The surface covered by the binder consisted of a helical stretch and neighboring loops of molybdenum cofactor cytidylyltransferase from Bacteroidota, with exposed hydrophobic side chains lying among polar and acidic ones. The binder was a helical miniprotein of 63 residues. All structures and binding effects described here were computed, and none was measured.

Target sequence: MTGIIILAAGSSSRLGKPKQNLIFKGKTLLQRAIETAIASVCEPVMVILGGNAAVIEPTIKNYDINIIHNPEWDEGMSSAIRTGISGLLKIEPNIQSVILMLCDQPFTDTYLLNHLIMANEEQGITACSYNNTTGPPVLFDAVYFNELLLLKGAEGAKKVIRKYPDKVIKILFPLGSVDIDTIEDFEQLNRE

Starting binder: MTILEKIIELLKSGNPEVREVAFQALIELYAKYYKAYRKSEIGSDEVQEILEKMREELKKAES

Folding the sequences together gives this model.
């Protein structure tokens, strides 16, 4: 069983909205990420919210998912990952692996998530490759959960990926380099 | 011919567009079998062998 954690605790805003609530092709970025995760083989589906939870949660509360609030969101990405792993283990103590997923990579699809699971080896890491970097969406076997729980500050999944290069399987995902971090990126995506 | 056998044949096509469709079909078929296997909790050796065969074909297609 592979769980999935959608890391949506960031406090960034654009156009007067939290980034998670920006609309792309008729749905919010977070709604799209949730629907992609629900359609995959992943179970349970978890969403980690942070500083903008009150504005975001009404748009997603009707999905059959596990919404977890991260009170330490101000620390950075590491706190969202720790909250997600701890919450996952509380729900499924015997979970075998987890996918960490962002909502600002709108070209992540269900086939990619299932591909990560299909390709993964025991005690492995299966990550996406784009722009000569390796990163999310990324699958970690449960043997790496303690490493993820030790992350601090702005540290994220890349730190653990880089620590174990001989355990990493890379899945090519060129569109993973396209994200919704700036207005220019968002406008470019709407024109394609 | 089974659906899996058809997919394996198409993965060997000289046409890259055909290979891409076959590759996506393989992942979709794997997901269906994986969900069925997980729901059983008591593995059928037959389902497990099919899942492993599909993983082997994925590795061949990616090499």
């Amino acid at each position: 069983m592979t769980g999935i954690i959608i890391l949506a605790a960031g406090s960034s805003s654009r156009l007067g909205k939290p980034k998670q609530n920006l609309i792309f092709k008729g749905k919010t970025l977070l709604q799209r990420a949730i629907e992609t995760a629900i359609a995959s083989v992943c179970e349970p589906v978890m969403v980690i919210l942070g500083g903008n939870a009150a504005v975001i949660e009404p748009t997603i509360k009707n999905y059959d998912i596990n919404i977890i609030h991260n009170p330490e969101w101000d620390e950075g990405m590491s706190s969202a990952i720790r909250t997600g792993i701890s919450g996952l283990l509380k729900i499924e103590p015997n979970i075998q692996s987890v996918i960490l997923m962002l909502c600002d990579q709108p070209f992540t699809d269900t086939y990619l998530l299932n591909h990560l699971i299909m390709a993964n080896e025991e005690q492995g890491i299966t990550a996406c490759s784009y722009n000569n970097t390796t990163g999310p969406p990324v699958l970690f076997d449960a043997v790496y959960f303690n490493e993820l729980l030790l992350l601090k500050g702005a540290e994220g999944a890349k730190k653990v990926i880089r620590k174990y290069p001989d355990k990493v399987i890379k899945i090519l995902f060129p569109l993973g380099s396209v994200d919704i971090d700036t207005i220019e990126d968002f406008e470019q995506l709407n024109r394609e | 011919m089974t659906i899996l056998e058809k997919i394996i044949e198409l993965l060997k096509s000289g046409n890259p567009e055909v290979r891409e469709v076959a590759f996506q079909a393989l992942i979709e078929l794997y997901a269906k079998y994986y969900k069925a296997y997980r729901k059983s909790e008591i593995g059928s050796d037959e389902v497990q062998e099919i899942l492993e065969k599909m993983r082997e074909e994925l590795k061949k297609a990616e090499s």

At the start, F23, L26, I27 and Y30 in the binder's second helix lay over target N114, H115 and M118, while Y34, K35 and R38 gathered around target V41. The third helix supplied R55, L58, K59 and E62, facing target H115 through E121. Each step applied substitutions to the current lead, initially this design, and was compared with it.

In step 1, K59->N/E62->S was disfavored by the calculation. Binder K59 had formed a salt bridge with target E121, and E62 a hydrogen bond with target H115. Shorter, neutral side chains may have been unable to maintain these links, but the variant could not be placed reliably on the target.

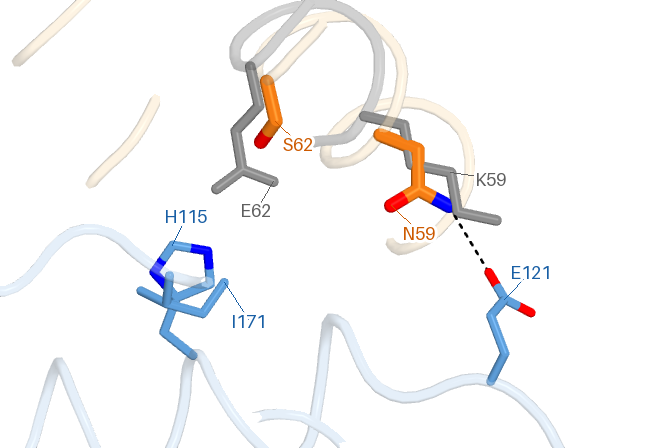
E62->S and K59->N are shown with target H115, E121 and I171, with old side chains in gray, new ones in orange and target residues in blue. Each close-up shows one of several predicted models, with close polar atoms joined by dashes; the discussion ignores those that don't recur across predictions.

With Y30->K/R55->H/E62->F in step 2, predicted affinity fell sharply. The substitutions replaced a ring resting on target M118, an arginine bonded to the target's M118 and N120 backbone and paired with E121, and the partner of target H115. The resulting binding mode was uncertain, and no single change could be blamed.

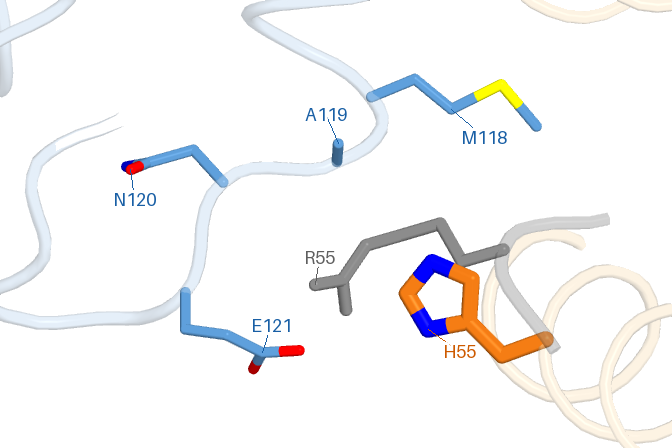
R55->H is shown near target M118, A119, N120 and E121, with the variant overlaid on the earlier pose.

Step 3, F23->M/R55->Y/L58->V, underperformed in silico. Binder F23 had touched target H115, and L58 had nestled against target H115, M118 and A119. A shorter valine may have covered this patch less well, and tyrosine lacked the charge of R55, although no dependable complex emerged to confirm either idea.

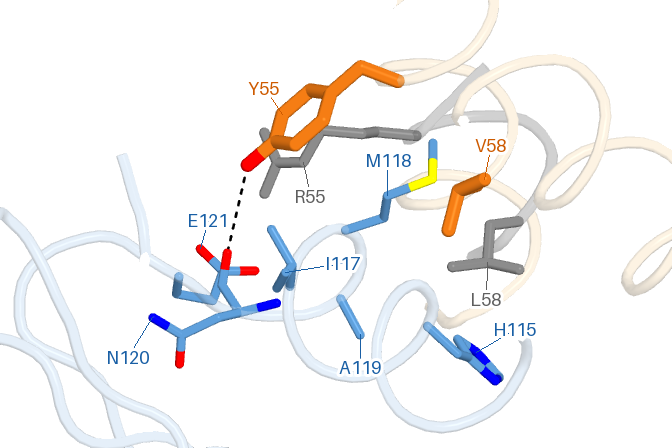
R55->Y and L58->V are shown with target H115 and I117 through E121.

R38->L/R55->P, in step 4, was inferior by the score. Binder R38 had contacted target M1, hydrogen-bonded to the V41 backbone and paired with E43. Both arginines' salt bridges became impossible, and proline may also have distorted the third helix. The variant's position remained unresolved.

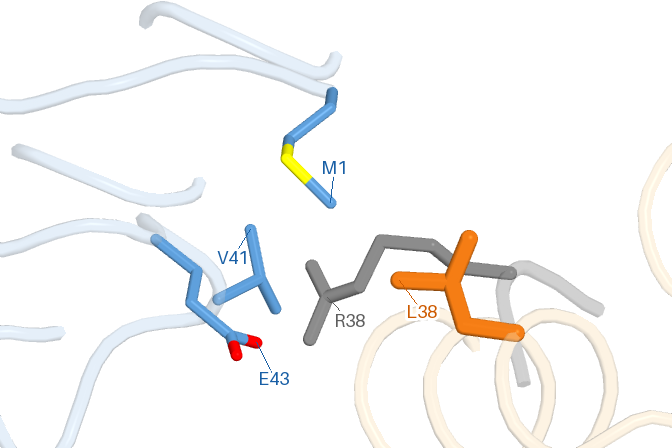
R38->L is shown near target M1, V41 and E43, with the variant overlaid on the earlier pose.

Step 5 introduced M54->W/R55->M, which the calculation strongly disfavored. Binder M54 had only grazed target M118. Added bulk there, or loss of the charged group at 55, could have been responsible, but the new contacts could not be established. The starting design remained the current lead.

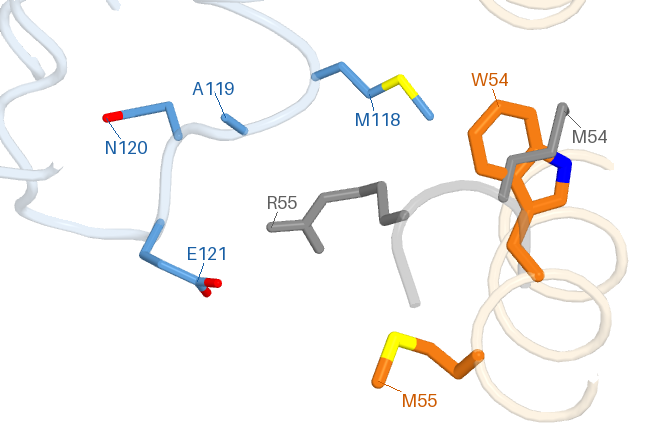
R55->M and M54->W are shown near target M118 through E121, with the variant overlaid on the earlier pose.

In step 6, F23->D/E28->Q/Y30->W raised predicted affinity greatly and became the current lead. Where binder Y30 had rested on target M118, the larger tryptophan spanned V41, I117 and M118. Q28 lay against target Y111 and hydrogen-bonded to it, whereas E28 had hardly reached it. These gains plausibly outweighed the reduced contact of position 23 with target H115 and the separation of L58 from target A119, although their individual shares were unknown.

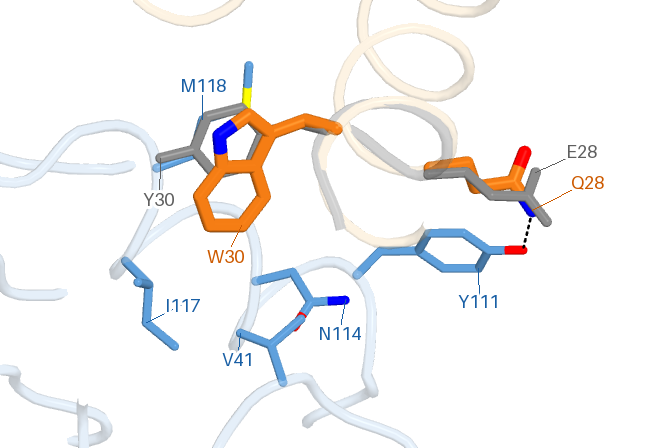
Y30->W and E28->Q are shown with target V41, Y111, N114, I117 and M118.

D23->V/Q24->Y, in step 7, outperformed the current lead in silico and replaced it. Binder V23 gave up the aspartate's faint contact with target H115, Y24 brushed target Y111 where glutamine had made no lasting contact, and L58 regained target A119. These small shifts did not clearly explain the gain. Valine may have helped by removing a charge from the edge of the interface.

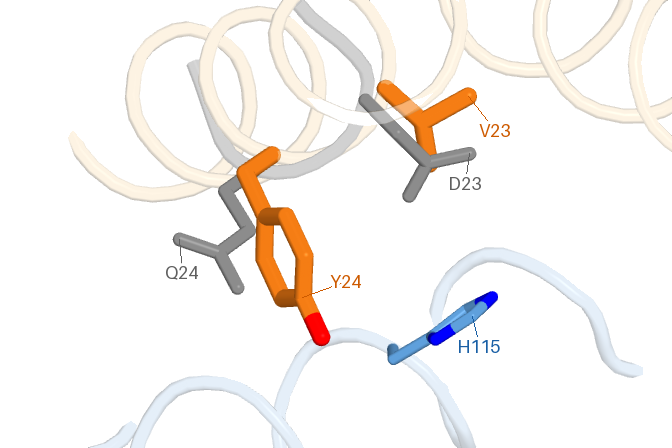
Q24->Y and D23->V are shown with target H115.

Predicted affinity dropped steeply in step 8 with K35->R/R55->L/K59->R. Binder R35 preserved the lysine's hydrogen bond to the target A39 backbone and its contact with V41. L55 still touched target M118 but lost the backbone bonds to M118 and N120, and R59 merely skimmed N120 and E121 instead of forming a salt bridge. The cost therefore seemed to lie in the third helix.

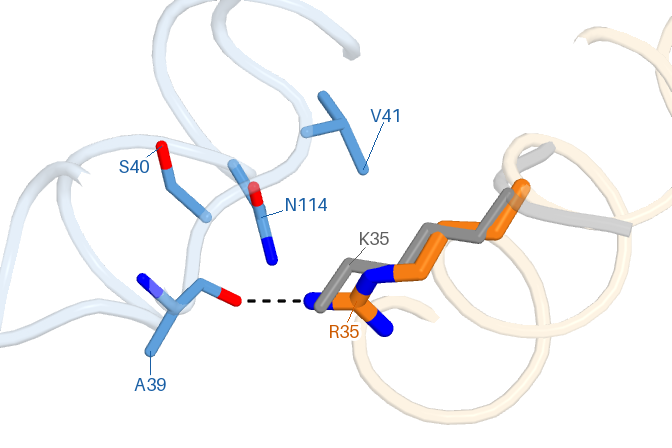
K35->R is shown with target A39, S40, V41 and N114.

For W30->Y/K35->F/R38->Q in step 9, the result was far inferior by the score. Binder Y30 kept target M118 but left V41 and I117. F35 lay against target S40 and V41 but could not donate the hydrogen bond to A39, and Q38 reduced the salt bridge with target E43 to a hydrogen bond. New contacts from K59 to the target N120 backbone and from E62 to H115 evidently did not compensate.

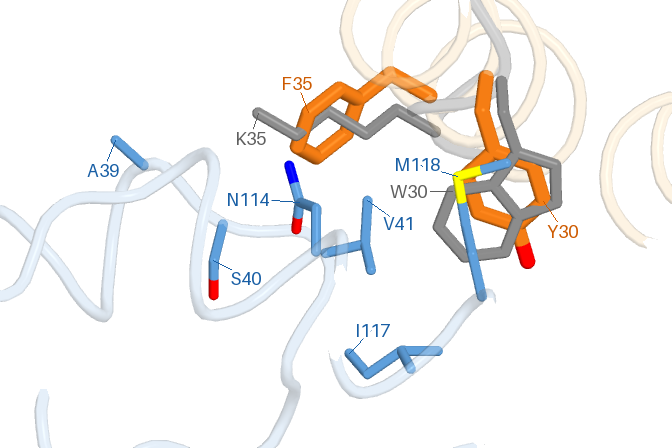
W30->Y and K35->F are shown with target A39, S40, V41, N114, I117 and M118.

Step 10, R55->I/L58->I/K59->Y, underperformed by a wide margin in silico. Binder I55 lost the backbone hydrogen bonds and scarcely reached target M118, I58 kept M118 but not A119, and Y59 gave up the salt bridge with E121. L26 also came away from M118. K35 gained a bond to the target S40 backbone and E62 leaned on H115, but the third helix appeared to have lost both fit and charge complementarity.

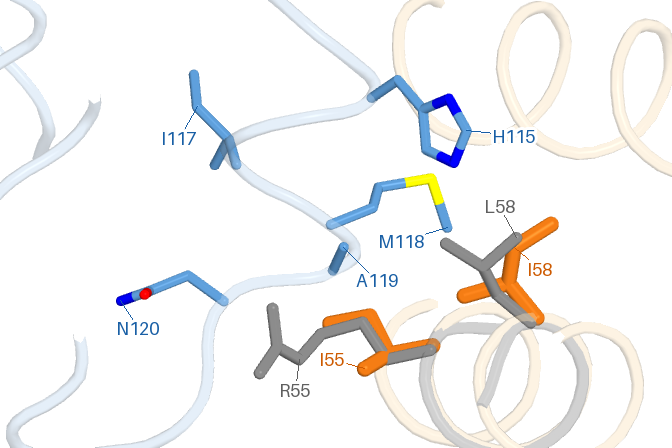
R55->I and L58->I are shown with target H115, I117, M118, A119 and N120.

The calculation heavily disfavored W30->Y/R55->W/E62->Q in step 11. The changes shrank the ring spanning target V41, I117 and M118, put a bulky neutral group beside the N120 backbone, and neutralized the partner of H115. Any of these could have mattered, since the variant had no well-defined placement.

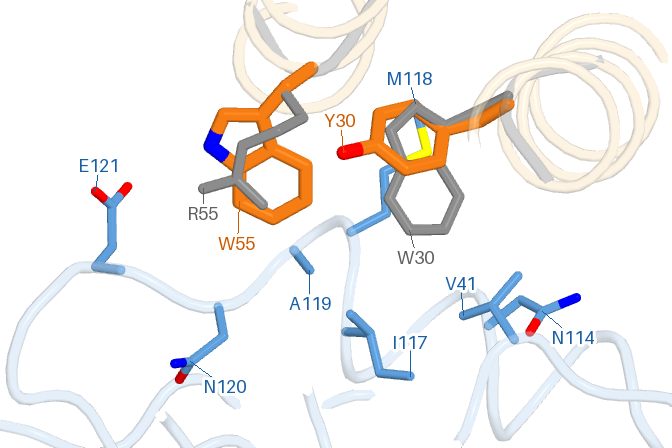
R55->W and W30->Y are shown near target V41, N114 and I117 through E121, with the variant overlaid on the earlier pose.

In step 12, I27->V/K53->Y/R55->K was superior by the score and was carried forward. Binder V27 touched target Y111, N114, H115 and M118, as isoleucine had, and position 53 stayed off the interface. K55 remained against target M118 but lost the arginine's backbone hydrogen bonds, so the contacts did not explain the gain. Those bonds were evidently dispensable here. Unlike the earlier replacements at 55, lysine retained a positive charge, which may suit the vicinity of target E121.

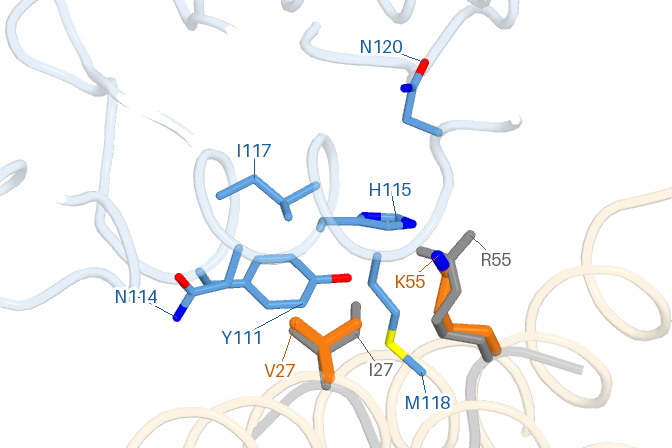
I27->V and R55->K are shown with target Y111, N114, H115, I117, M118 and N120.

S13->D/K35->R/E49->R left predicted affinity essentially unchanged in step 13 and was not adopted. Binder positions 13 and 49 had no persistent target contact before or after. R35 traded the lysine's contact with target V41 for a hydrogen bond to the S40 backbone while keeping the bond to A39, apparently an even exchange.

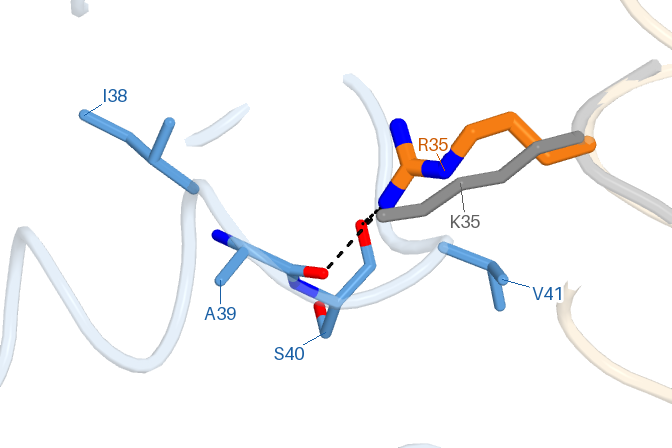
K35->R is shown with target I38, A39, S40 and V41.

Step 14, I8->V/K35->R/E46->T, performed on a par with the current lead in silico. Binder positions 8 and 46, in the first and third helices, stayed clear of the target. R35 now bonded to the backbone of target I38 and S40 in place of the A39 and V41 contacts, suggesting that this stretch offered several comparable acceptors.

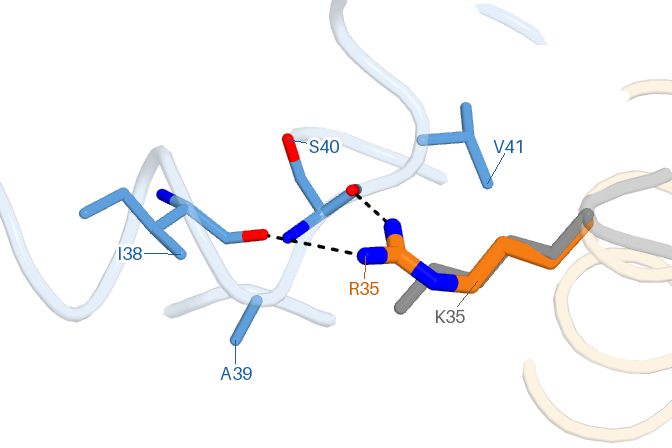
K35->R is shown beside target I38 through V41.

The calculation was indifferent to K35->R/K60->I in step 15, and the current lead stood. Neither side chain at binder position 60 engaged the target, and R35 again bonded to the target A39 and S40 backbone. Its repeated neutrality supported the inference that the loss in step 8 had come from positions 55 and 59.

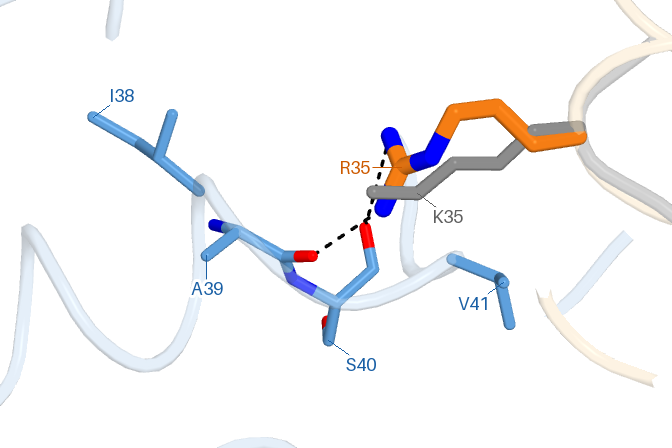
Target I38, A39, S40 and V41 are drawn around K35->R.

With K35->Y/M54->I in step 16, predicted affinity fell markedly. Binder Y35 held neither target A39 nor V41. I54 settled onto target M118 and R38 gained a bond to the V41 backbone, but R38 left M1 and L58 left A119. As with phenylalanine earlier, a ring at 35 seemed a poor substitute for a flexible, charged hydrogen-bond donor, though neither was tested alone.

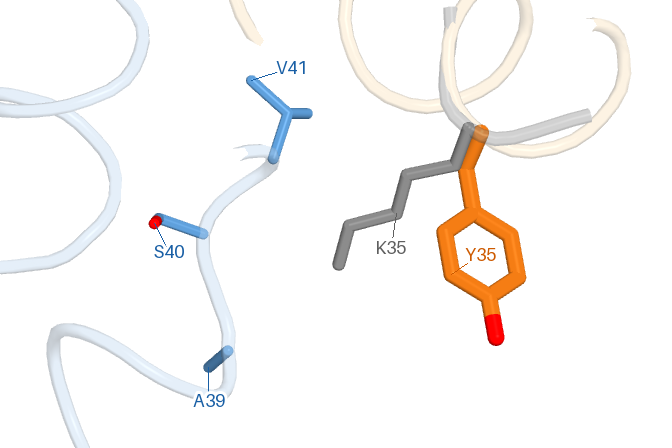
K35->Y is shown with target A39, S40 and V41.

In step 17, L26->A/W30->F/Y34->N was strongly disfavored by the calculation. Binder A26 scarcely reached target M118, F30 kept I117 and M118 but lost V41, and N34 still touched V41 with a smaller, more polar side chain. Thinner hydrophobic coverage probably outweighed the contact gained by M54 with target M118 and the new bonds from R38 and K55 to the target's V41 and N120 backbone, respectively.

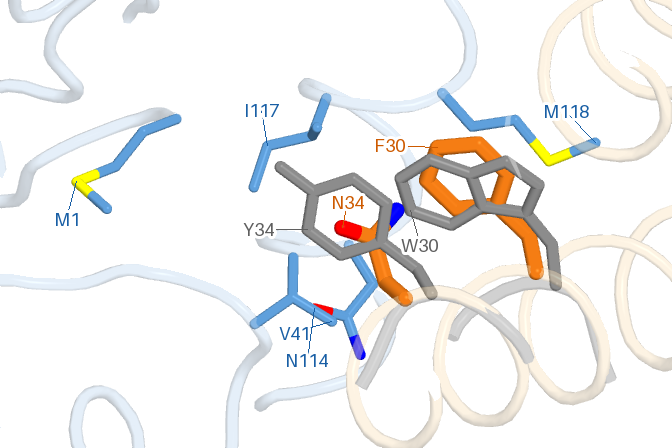
W30->F and Y34->N are shown with target M1, V41, N114, I117 and M118.

The best design overall came from step 12 and differed from the start by F23->V/Q24->Y/I27->V/E28->Q/Y30->W/K53->Y/R55->K. Its predicted affinity was far higher, and its interface was modelled with confidence. In that complex binder Y24 rested on target Y111 and A31 on N114, while Q28 was no longer among the main contacts.

Final binder: MTILEKIIELLKSGNPEVREVAVYALVQLWAKYYKAYRKSEIGSDEVQEILEYMKEELKKAES

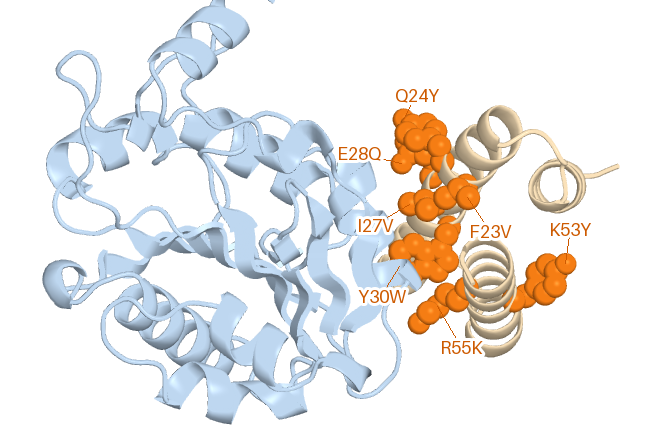
The whole final complex is shown with the target in pale blue, the binder in pale orange and side chains differing from the start as orange spheres.

Overall, the predictions favored broad hydrophobic coverage of target V41, I117 and M118. Tryptophan at binder position 30 bridged this patch, supported by L26 and L58 on M118 and Y34 on V41, while a branched aliphatic residue at 27 and tyrosine at 24 extended coverage toward Y111. Around this core, they favored lysine or arginine at 35 for the target backbone near A39, a long basic side chain at 55, lysine at 59 for target E121 and glutamate at 62 for target H115, with arginine retained at 38 beside target M1. Combinations to avoid were those with a smaller residue at 30, a ring at 35, a neutral residue at 55, a beta-branched residue at 58, or replacements at 38, 59 or 62. Because substitutions always came in groups, each of these preferences remained an inference.